Mutating a minibinder against flagellar FliJ

The target is FliJ from Oceanospirillales, a protein of the flagellar export machinery.

Target sequence: MKRSKRLQVVLDLAERKRKQADQLLAQAQSKVQQGEQTLQQLESYYNDYANEFYAAGAKGVSLGQLQTHQAFMQKLRVAIEQQKKALIMERAQLEQVKTYWQKAYGHHQAVDSLVDKIKDEESRVADKQQQKELDERSQLIRPTFI

Starting binder, 63 residues: MTRSEELRAIFEAVLKYPLNQLEELKKNGASGQDIIELLKSHFAFLRSYREEYAKAKAEEAAQ

Backbone model:
């Protein structure tokens, strides 16, 4: 069996692993994007909610109402900080997946280049052998019986 | 009790609801999206209250 055919099996395996890594990378990127969108929405609603509270109490708010509102806003800020921490962890996971992806991509690219190089070498050897056989065949033409 | 006084009493009674809901969501490991839905609901309440209160005060001032 030709070296290129044996290496084609290795190339096929490397391609499958690269495609699996592509999928993991896409999933990790989507998770970060979703986390960023969630955080942006939470911060936007945090600001808008404060404004709507004061608008709703246009004639002022009681001390009890203000204390209840401030307690909610404080707990919401804690939730926003927890979302920020989760996003940091998701970004760290994305970096780990990127490293794995880079290794899978690089391996696939290296094997692909090697297979191409060996196929080219095999083609050159085959071309030289074919020319040699044509030259030898012209010298070995069967004599006629006359 | 005037209509605006009734609305203000309702406002004060309901104002604690999102705090209680947020605490329950945190205990249950709720996502940021669940918190967003809570905020949307309460935001809609605040806008409705503001509109009804202003309407009630305008009617009372005209009497």
């Amino acid at each position: 069996m030709k070296r290129s055919k044996r290496l084609q099996v290795v190339l096929d395996l490397a391609e499958r692993k690269r495609k699996q890594a592509d999928q993991l990378l896409a999933q990790a990127q989507s998770k970060v994007q979703q986390g960023e969108q969630t955080l942006q929405q939470l911060e936007s609603y945090y600001n808008d909610y404060a404004n709507e509270f004061y608008a709703a109490g246009a004639k002022g708010v009681s001390l009890g109402q203000l204390q209840t509102h401030q307690a909610f806003m404080q707990k919401l800020r804690v939730a926003i900080e927890q979302q920020k921490k989760a996003l940091i962890m998701e970004r760290a996971q994305l970096e780990q997946v990127k490293t794995y992806w880079q290794k899978a991509y690089g391996h696939h690219q290296a094997v692909d280049s090697l297979v191409d190089k060996i196929k080219d070498e095999e083609s050159r050897v085959a071309d030289k052998q074919q020319q040699k056989e044509l030259d030898e065949r012209s010298q070995l033409i069967r004599p006629t019986f006359i | 009790m005037t209509r605006s006084e009734e609305l203000r009493a309702i406002f004060e009674a309901v104002l604690k609801y999102p705090l209680n809901q947020l605490e329950e969501l945190k205990k249950n490991g709720a996502s940021g999206q669940d918190i967003i839905e809570l905020l949307k609901s309460h935001f809609a309440f605040l806008r409705s209250y503001r509109e009804e209160y202003a309407k009630a005060k305008a009617e009372e001032a005209a009497q």

The site spans two helical stretches of the target, from Thr38 to Ala79, and the loop between them. The binder faces it with two helices of its own. All structures and outcomes here are computed rather than measured, so read every effect on binding as a prediction. Each round mutates the running best, initially the starting binder, and is compared with it.

Round 1. Is binding lost with Phe11→Trp + Leu46→Phe?

Prediction: Yes, binding declines. In the starting binder, Phe11 on helix 1 rests against target Phe53, Ala56 and Gln65, while Leu46 on helix 2 meets target Tyr49 and Glu52. The variant cannot be placed reliably on the target. Both mutations add bulk, so crowding is a plausible cause, and neither is kept.

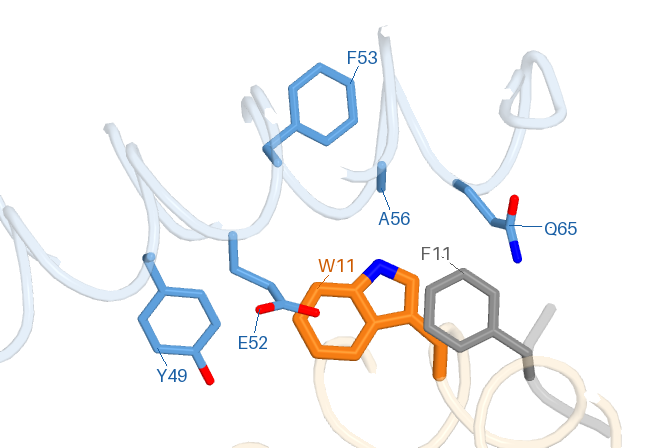
Phe11→Trp, with the old side chain gray, the new one orange, and target Tyr49, Glu52, Phe53, Ala56 and Gln65 blue. Each close-up shows one of several predicted models, with close polar atoms joined by dashes; the text counts only contacts that most of the models share.

Round 2. What is your verdict on Leu22→Gln + Arg47→His: a help, a hindrance, or neither for binding?

Prediction: A hindrance. Binder Leu22 lies against target Phe72 and Lys75, and binder Arg47 forms a salt bridge with target Glu52. The variant's placement is uncertain. Glutamine probably suits the aromatic surface poorly, and the shorter, mostly neutral histidine is unlikely to replace arginine's charge.

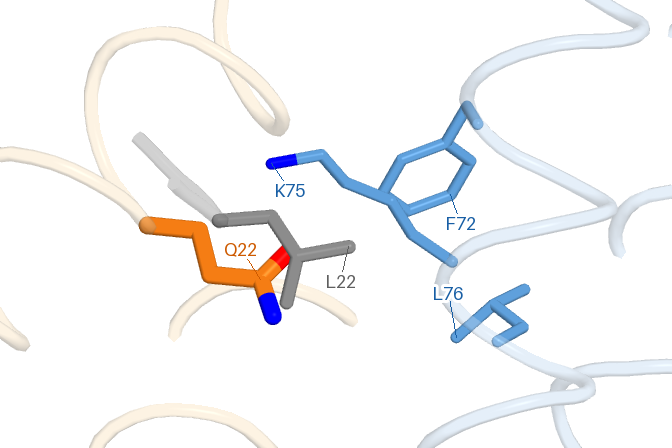
Leu22→Gln beside target Phe72, Lys75 and Leu76.

Round 3. Should Gln33→His + Ile36→His be considered a gain-of-binding variant?

Prediction: No, it loses binding. On binder helix 2, Gln33 only grazes the target, but Ile36 nestles among target Thr38, Gln41, Leu42 and Tyr45. No dependable complex emerges. A polar ring in place of the well-packed isoleucine seems the likelier cause, though the mutations are not tested separately.

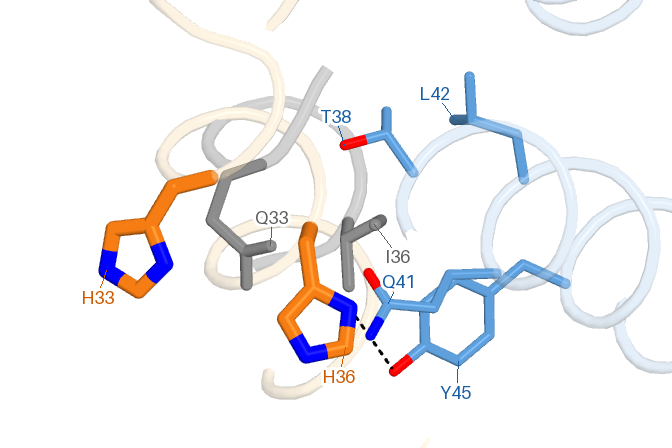
Ile36→His and Gln33→His beside target Thr38, Gln41, Leu42 and Tyr45.

Round 4. True or false: Leu19→Met + Glu23→Ala strengthens binding.

Prediction: False; binding is essentially unchanged. On binder helix 1, methionine keeps leucine's contacts with target Ala71 and Phe72 but misses Lys75, and alanine gives up the salt bridge to that lysine. Elsewhere, binder Arg8 gains a hydrogen bond to the backbone of target Gly57, and binder Phe43 reaches target Tyr45. The salt bridge may be dispensable, or these gains may offset it. The running best stays.

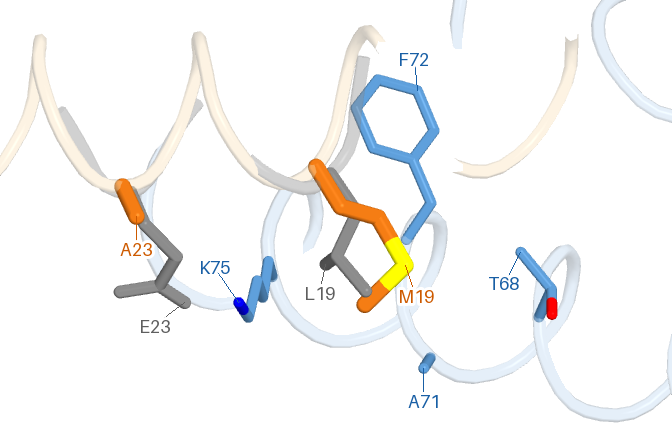
Leu19→Met and Glu23→Ala beside target Thr68, Ala71, Phe72 and Lys75.

Round 5. Is binding lost with Glu12→Phe + Arg47→Pro?

Prediction: Yes, binding declines. Binder Glu12 lies against target Gln65, and binder Arg47 pairs with target Glu52; their replacements cannot be located with confidence. Proline has no charge and lacks the backbone hydrogen a helix needs, so it may disturb helix 2 as well as removing the salt bridge.

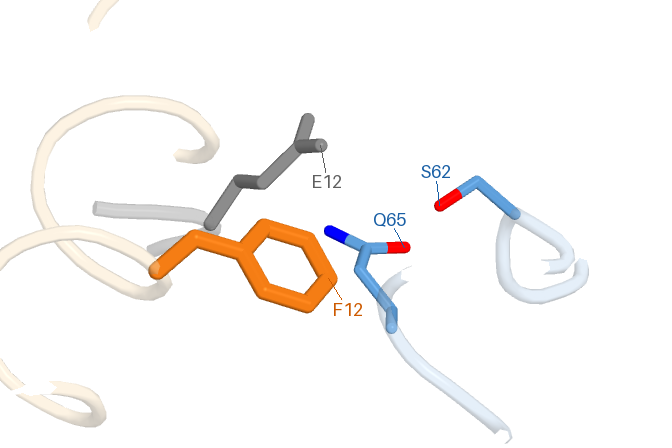
Glu12→Phe, overlaid on the earlier design's pose, beside target Ser62 and Gln65.

Round 6. Is Leu15→Gly + Lys26→Leu a help, a hindrance, or neither for binding?

Prediction: A large help, and this becomes the running best. Binder Lys26 only skims target Val78 and Gln82, whereas leucine settles against target Lys75 and Ala79. A nonpolar side chain may suit the alanine and the lysine's hydrocarbon stem, while also removing a like charge.

Meanwhile, binder Leu15 had met target Phe53, Gln65 and Thr68, and glycine merely brushes the last. Target Lys75 loses its contact with binder Leu19 and its salt bridge to binder Glu23, and binder Lys40 leaves target Tyr45. The contacts thus explain the gain only partly, and neither mutation can take sole credit.

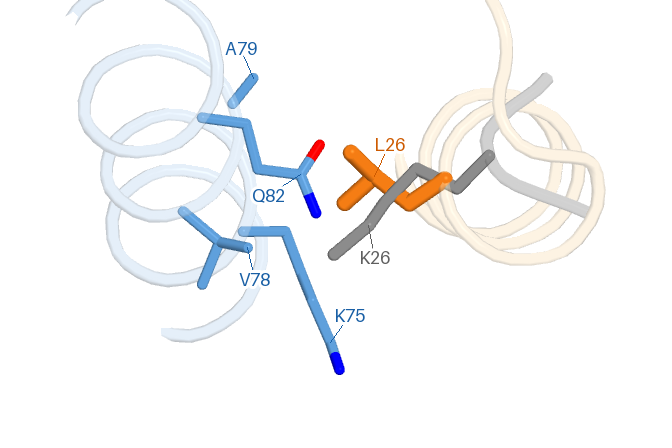
Lys26→Leu beside target Lys75, Val78, Ala79 and Gln82.

Round 7. Should Ile35→Asn + Tyr49→Phe be considered a gain-of-binding variant?

Prediction: No, it loses a great deal of binding. Binder Ile35 sits against target Leu42 and Ala79, which the polar asparagine hardly reaches. At binder position 49, phenylalanine still contacts target Ala56 but lacks the hydroxyl that bonded to its backbone. Either loss could matter, and the return of binder Glu23's salt bridge does not make up for them.

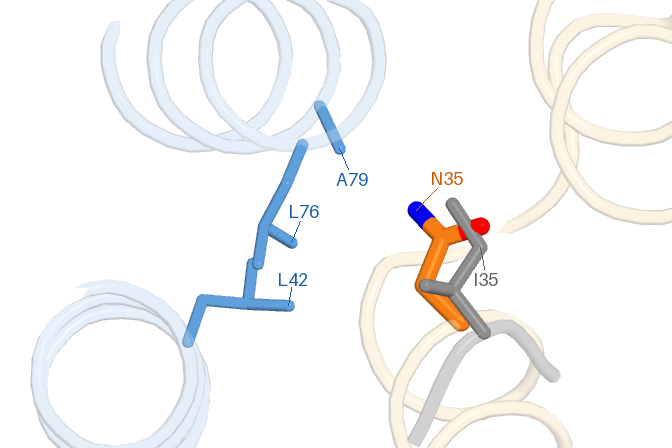
Ile35→Asn beside target Leu42, Leu76 and Ala79.

Round 8. True or false: Gly15→Gln + Phe43→Ile strengthens binding.

Prediction: True, binding improves greatly, and both mutations join Leu26 in the running best. Binder Gln15 reaches target Phe53, which glycine could not, and should also steady helix 1. Binder Ile43 keeps phenylalanine's contacts with target Tyr45, Asp48 and Tyr49 but drops Glu52; a compact side chain may fit better beside these rings. New hydrogen bonds involving backbone atoms link binder Arg8 to target Ala56 and binder Glu12 to target Gln65. Binder Leu19 regains target Lys75, while binder Leu26 leaves target Ala79. Each mutation's share is unknown.

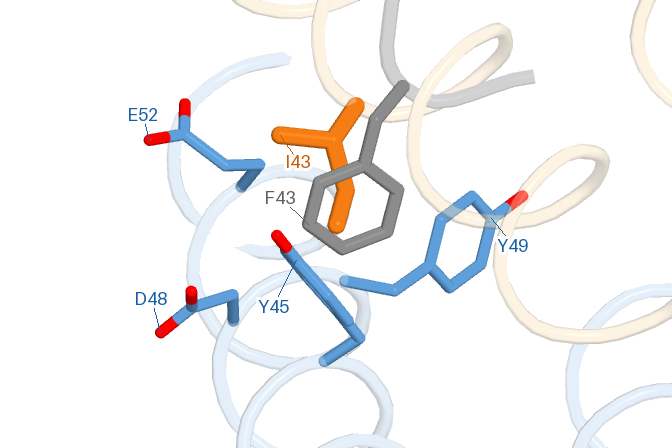
Phe43→Ile beside target Tyr45, Asp48, Tyr49 and Glu52.

Round 9. Is binding lost with Phe11→Asp + Leu19→Pro?

Prediction: Yes, binding declines sharply. In the running best, binder Phe11 covers target Ala56, Gly57 and Val61, and binder Leu19 meets target Thr68, Ala71, Phe72 and Lys75. The variant finds no convincing position, plausibly because aspartate brings charge to a nonpolar patch and proline distorts helix 1.

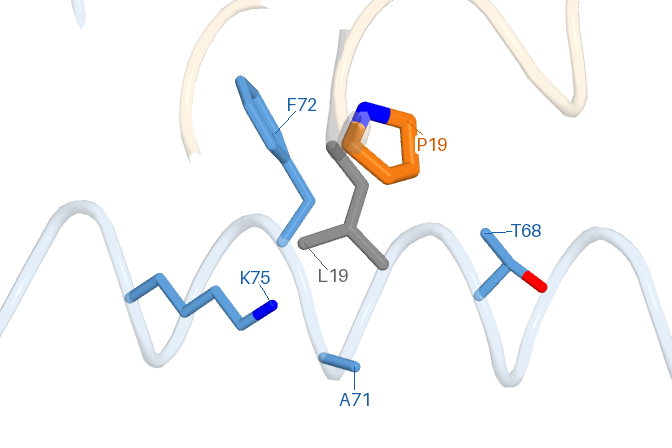
Leu19→Pro beside target Thr68, Ala71, Phe72 and Lys75.

Round 10. What is your verdict on Leu19→Met + Gln33→Ser: a help, a hindrance, or neither?

Prediction: Neither, really, and the running best stays. Binder Met19 holds target Ala71, Phe72 and Lys75, though not Thr68, and binder Ser33 remains peripheral, near target Thr38. Binder Arg8 loses its bond to target Ala56. As in round 4, methionine seems an adequate hydrophobic substitute.

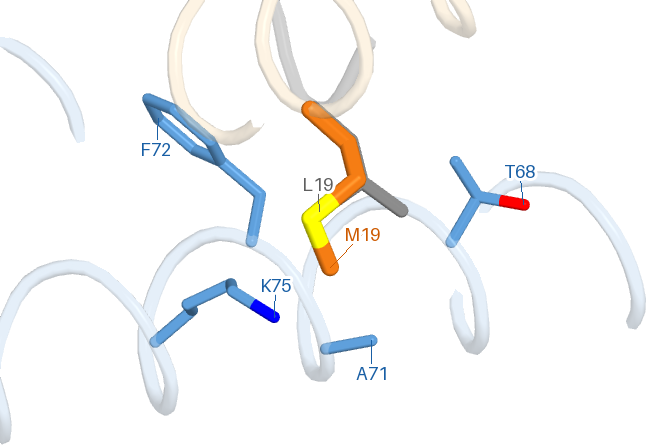
Leu19→Met beside target Thr68, Ala71, Phe72 and Lys75.

Round 11. Should Leu22→Gly + Tyr49→Lys be considered a gain-of-binding variant?

Prediction: No, it loses binding heavily. Binder Leu22 fits against target Phe72, Lys75 and Leu76, and binder Tyr49 covers target Ala56. With no trustworthy model of the variant complex, the reasons are inferred: glycine would leave a cavity and loosen the helix, while lysine trades a flat ring for a flexible, charged chain.

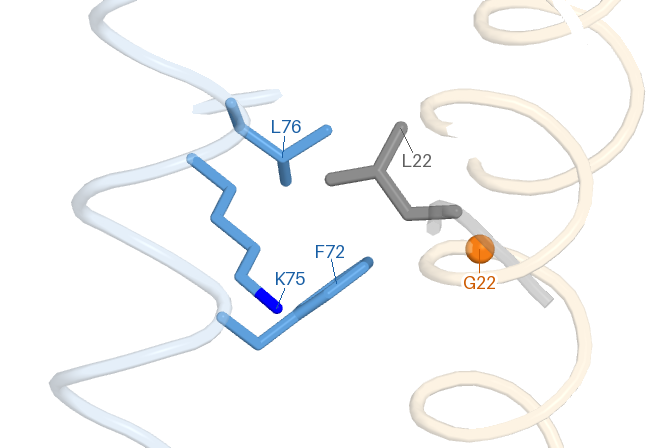
Leu22→Gly beside target Phe72, Lys75 and Leu76.

Round 12. True or false: Ile35→Tyr + Ile43→Tyr strengthens binding.

Prediction: False; binding gets much weaker. Binder position 35 exchanges target Leu42 for Ala79. Binder Tyr43 keeps isoleucine's partners and adds a backbone hydrogen bond with target Tyr49. On helix 1, binder Gln15 gains target Gln65 and Thr68, but both hydrogen bonds from round 8 vanish and binder Phe11 leaves target Ala56. The larger rings may shift how the whole binder sits.

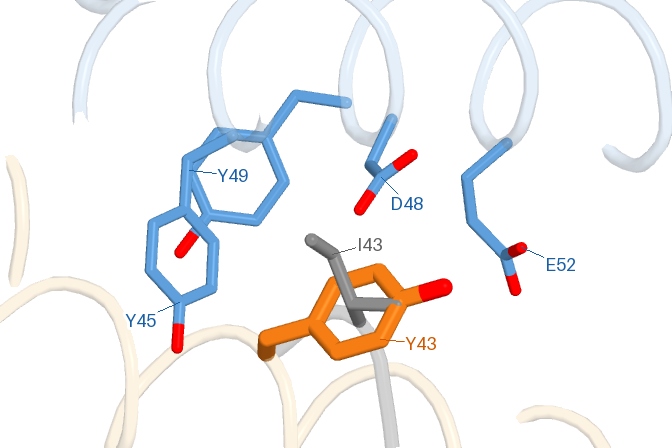
Ile43→Tyr beside target Tyr45, Asp48, Tyr49 and Glu52.

Round 13. Is binding lost with Gln33→Glu + Lys57→Ala?

Prediction: No, it is preserved at about the same level, so the running best stays. Binder Glu33 only grazes target Thr38, and binder position 57 has no lasting contact before or after. The hydrogen bonds from round 8 disappear here too, while binder Phe11 gains target Phe53 and binder Gln15 gains target Gln65, suggesting those bonds are not essential.

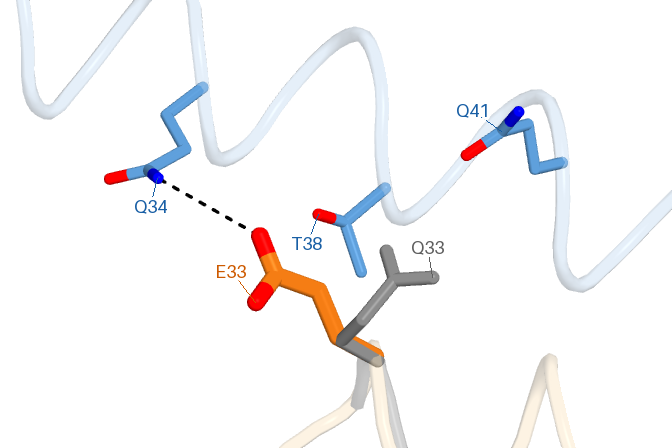
Gln33→Glu beside target Gln34, Thr38 and Gln41.

Round 14. Is Arg8→Asn + Lys40→Val a help, a hindrance, or neither for binding?

Prediction: Neither, and the pair is not kept. Binder Arg8 bonds to the backbone of target Ala56 and Gly60, whereas asparagine touches and hydrogen-bonds to target Lys59. Binder Val40 meets target Tyr45, as lysine does in the running best. The target's loop appears to accept different polar partners.

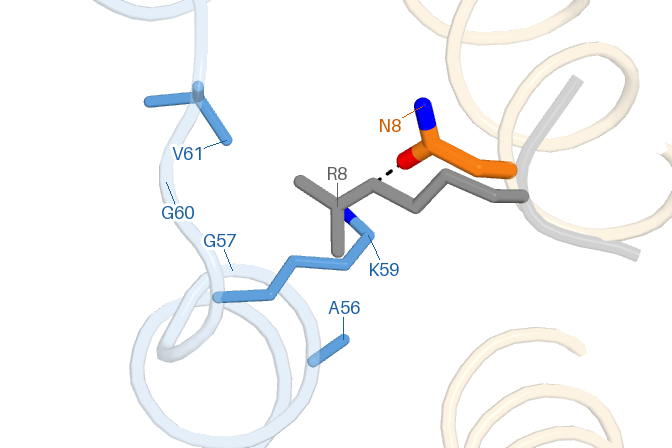
Arg8→Asn beside target Ala56, Gly57, Lys59, Gly60 and Val61.

Round 15. Should Leu39→Tyr + Arg50→Trp be considered a gain-of-binding variant?

Prediction: No, it loses binding. Binder Leu39 bridges both target helices through their Tyr45, Tyr49, Phe72 and Leu76. Tyrosine bonds to the backbone of target Tyr45 but loses Phe72. At binder position 50, tryptophan reaches target Lys59 and Val61 but forfeits the salt bridge to Glu52. The new contacts apparently do not repay those lost.

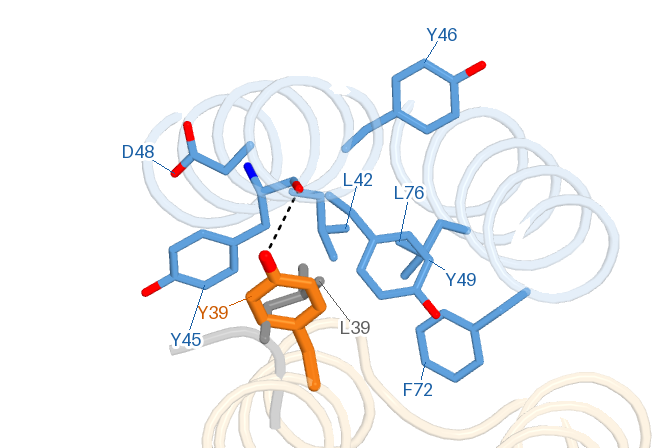
Leu39→Tyr beside target Tyr45, Tyr49, Phe72 and Leu76.

Round 16. True or false: Pro18→Leu + Leu39→Ser strengthens binding.

Prediction: False; binding gets far weaker. Binder Pro18 rests on target Phe72, which leucine scarcely contacts. Binder Ser39 retains target Tyr45 but loses Tyr49, Phe72 and Leu76. Together the mutations probably leave the hydrophobic centre underfilled.

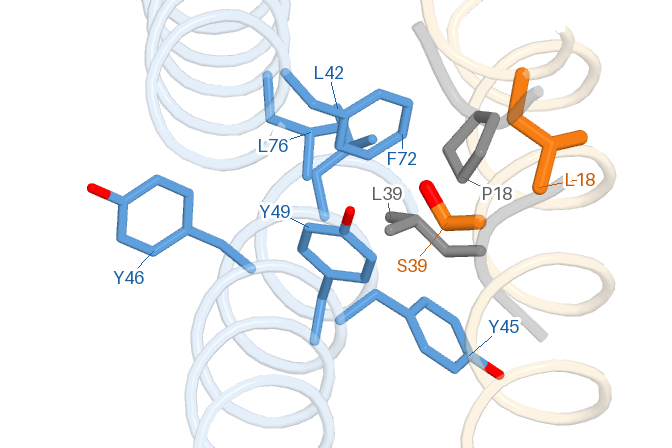
Leu39→Ser and Pro18→Leu beside target Tyr45, Tyr49, Phe72 and Leu76.

The best design overall comes from round 8. It carries Leu15→Gln + Lys26→Leu + Phe43→Ile and is predicted to bind far better than the start, with a confidently modelled interface.

Final sequence: MTRSEELRAIFEAVQKYPLNQLEELLKNGASGQDIIELLKSHIAFLRSYREEYAKAKAEEAAQ

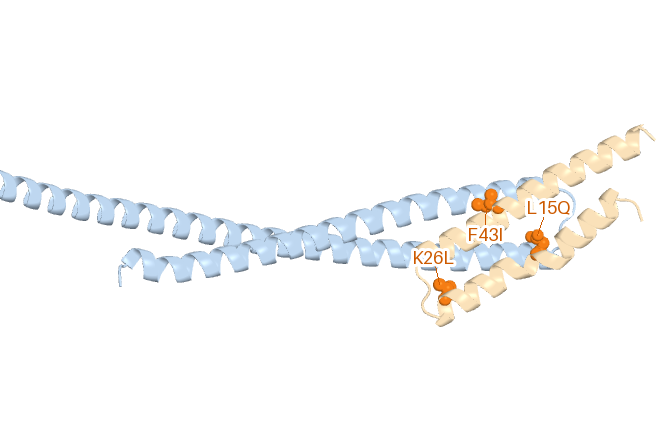
The final complex, with the target pale blue, the binder pale orange, and side chains that differ from the start as orange spheres.

The predictions favor a closely fitted hydrophobic face against target Leu42, Tyr45, Tyr49, Phe72 and Leu76. On the binder, that means leucine at 22 and 39, isoleucine at 35, 36 and 43, and leucine or methionine at 19. Around this core they favor binder Phe11 by the target's loop, binder Gln15 against target Phe53, binder Leu26 against target Lys75, binder Tyr49 on target Ala56, and binder Arg47 and Arg50 paired with target Glu52. Binder positions 8, 23, 33, 40 and 57 appear more tolerant.

Because the mutations come in pairs, these single-position preferences are inferences. Taken together, the predictions argue against larger rings at packed positions, polar or tiny residues in the core, and new prolines within the helices.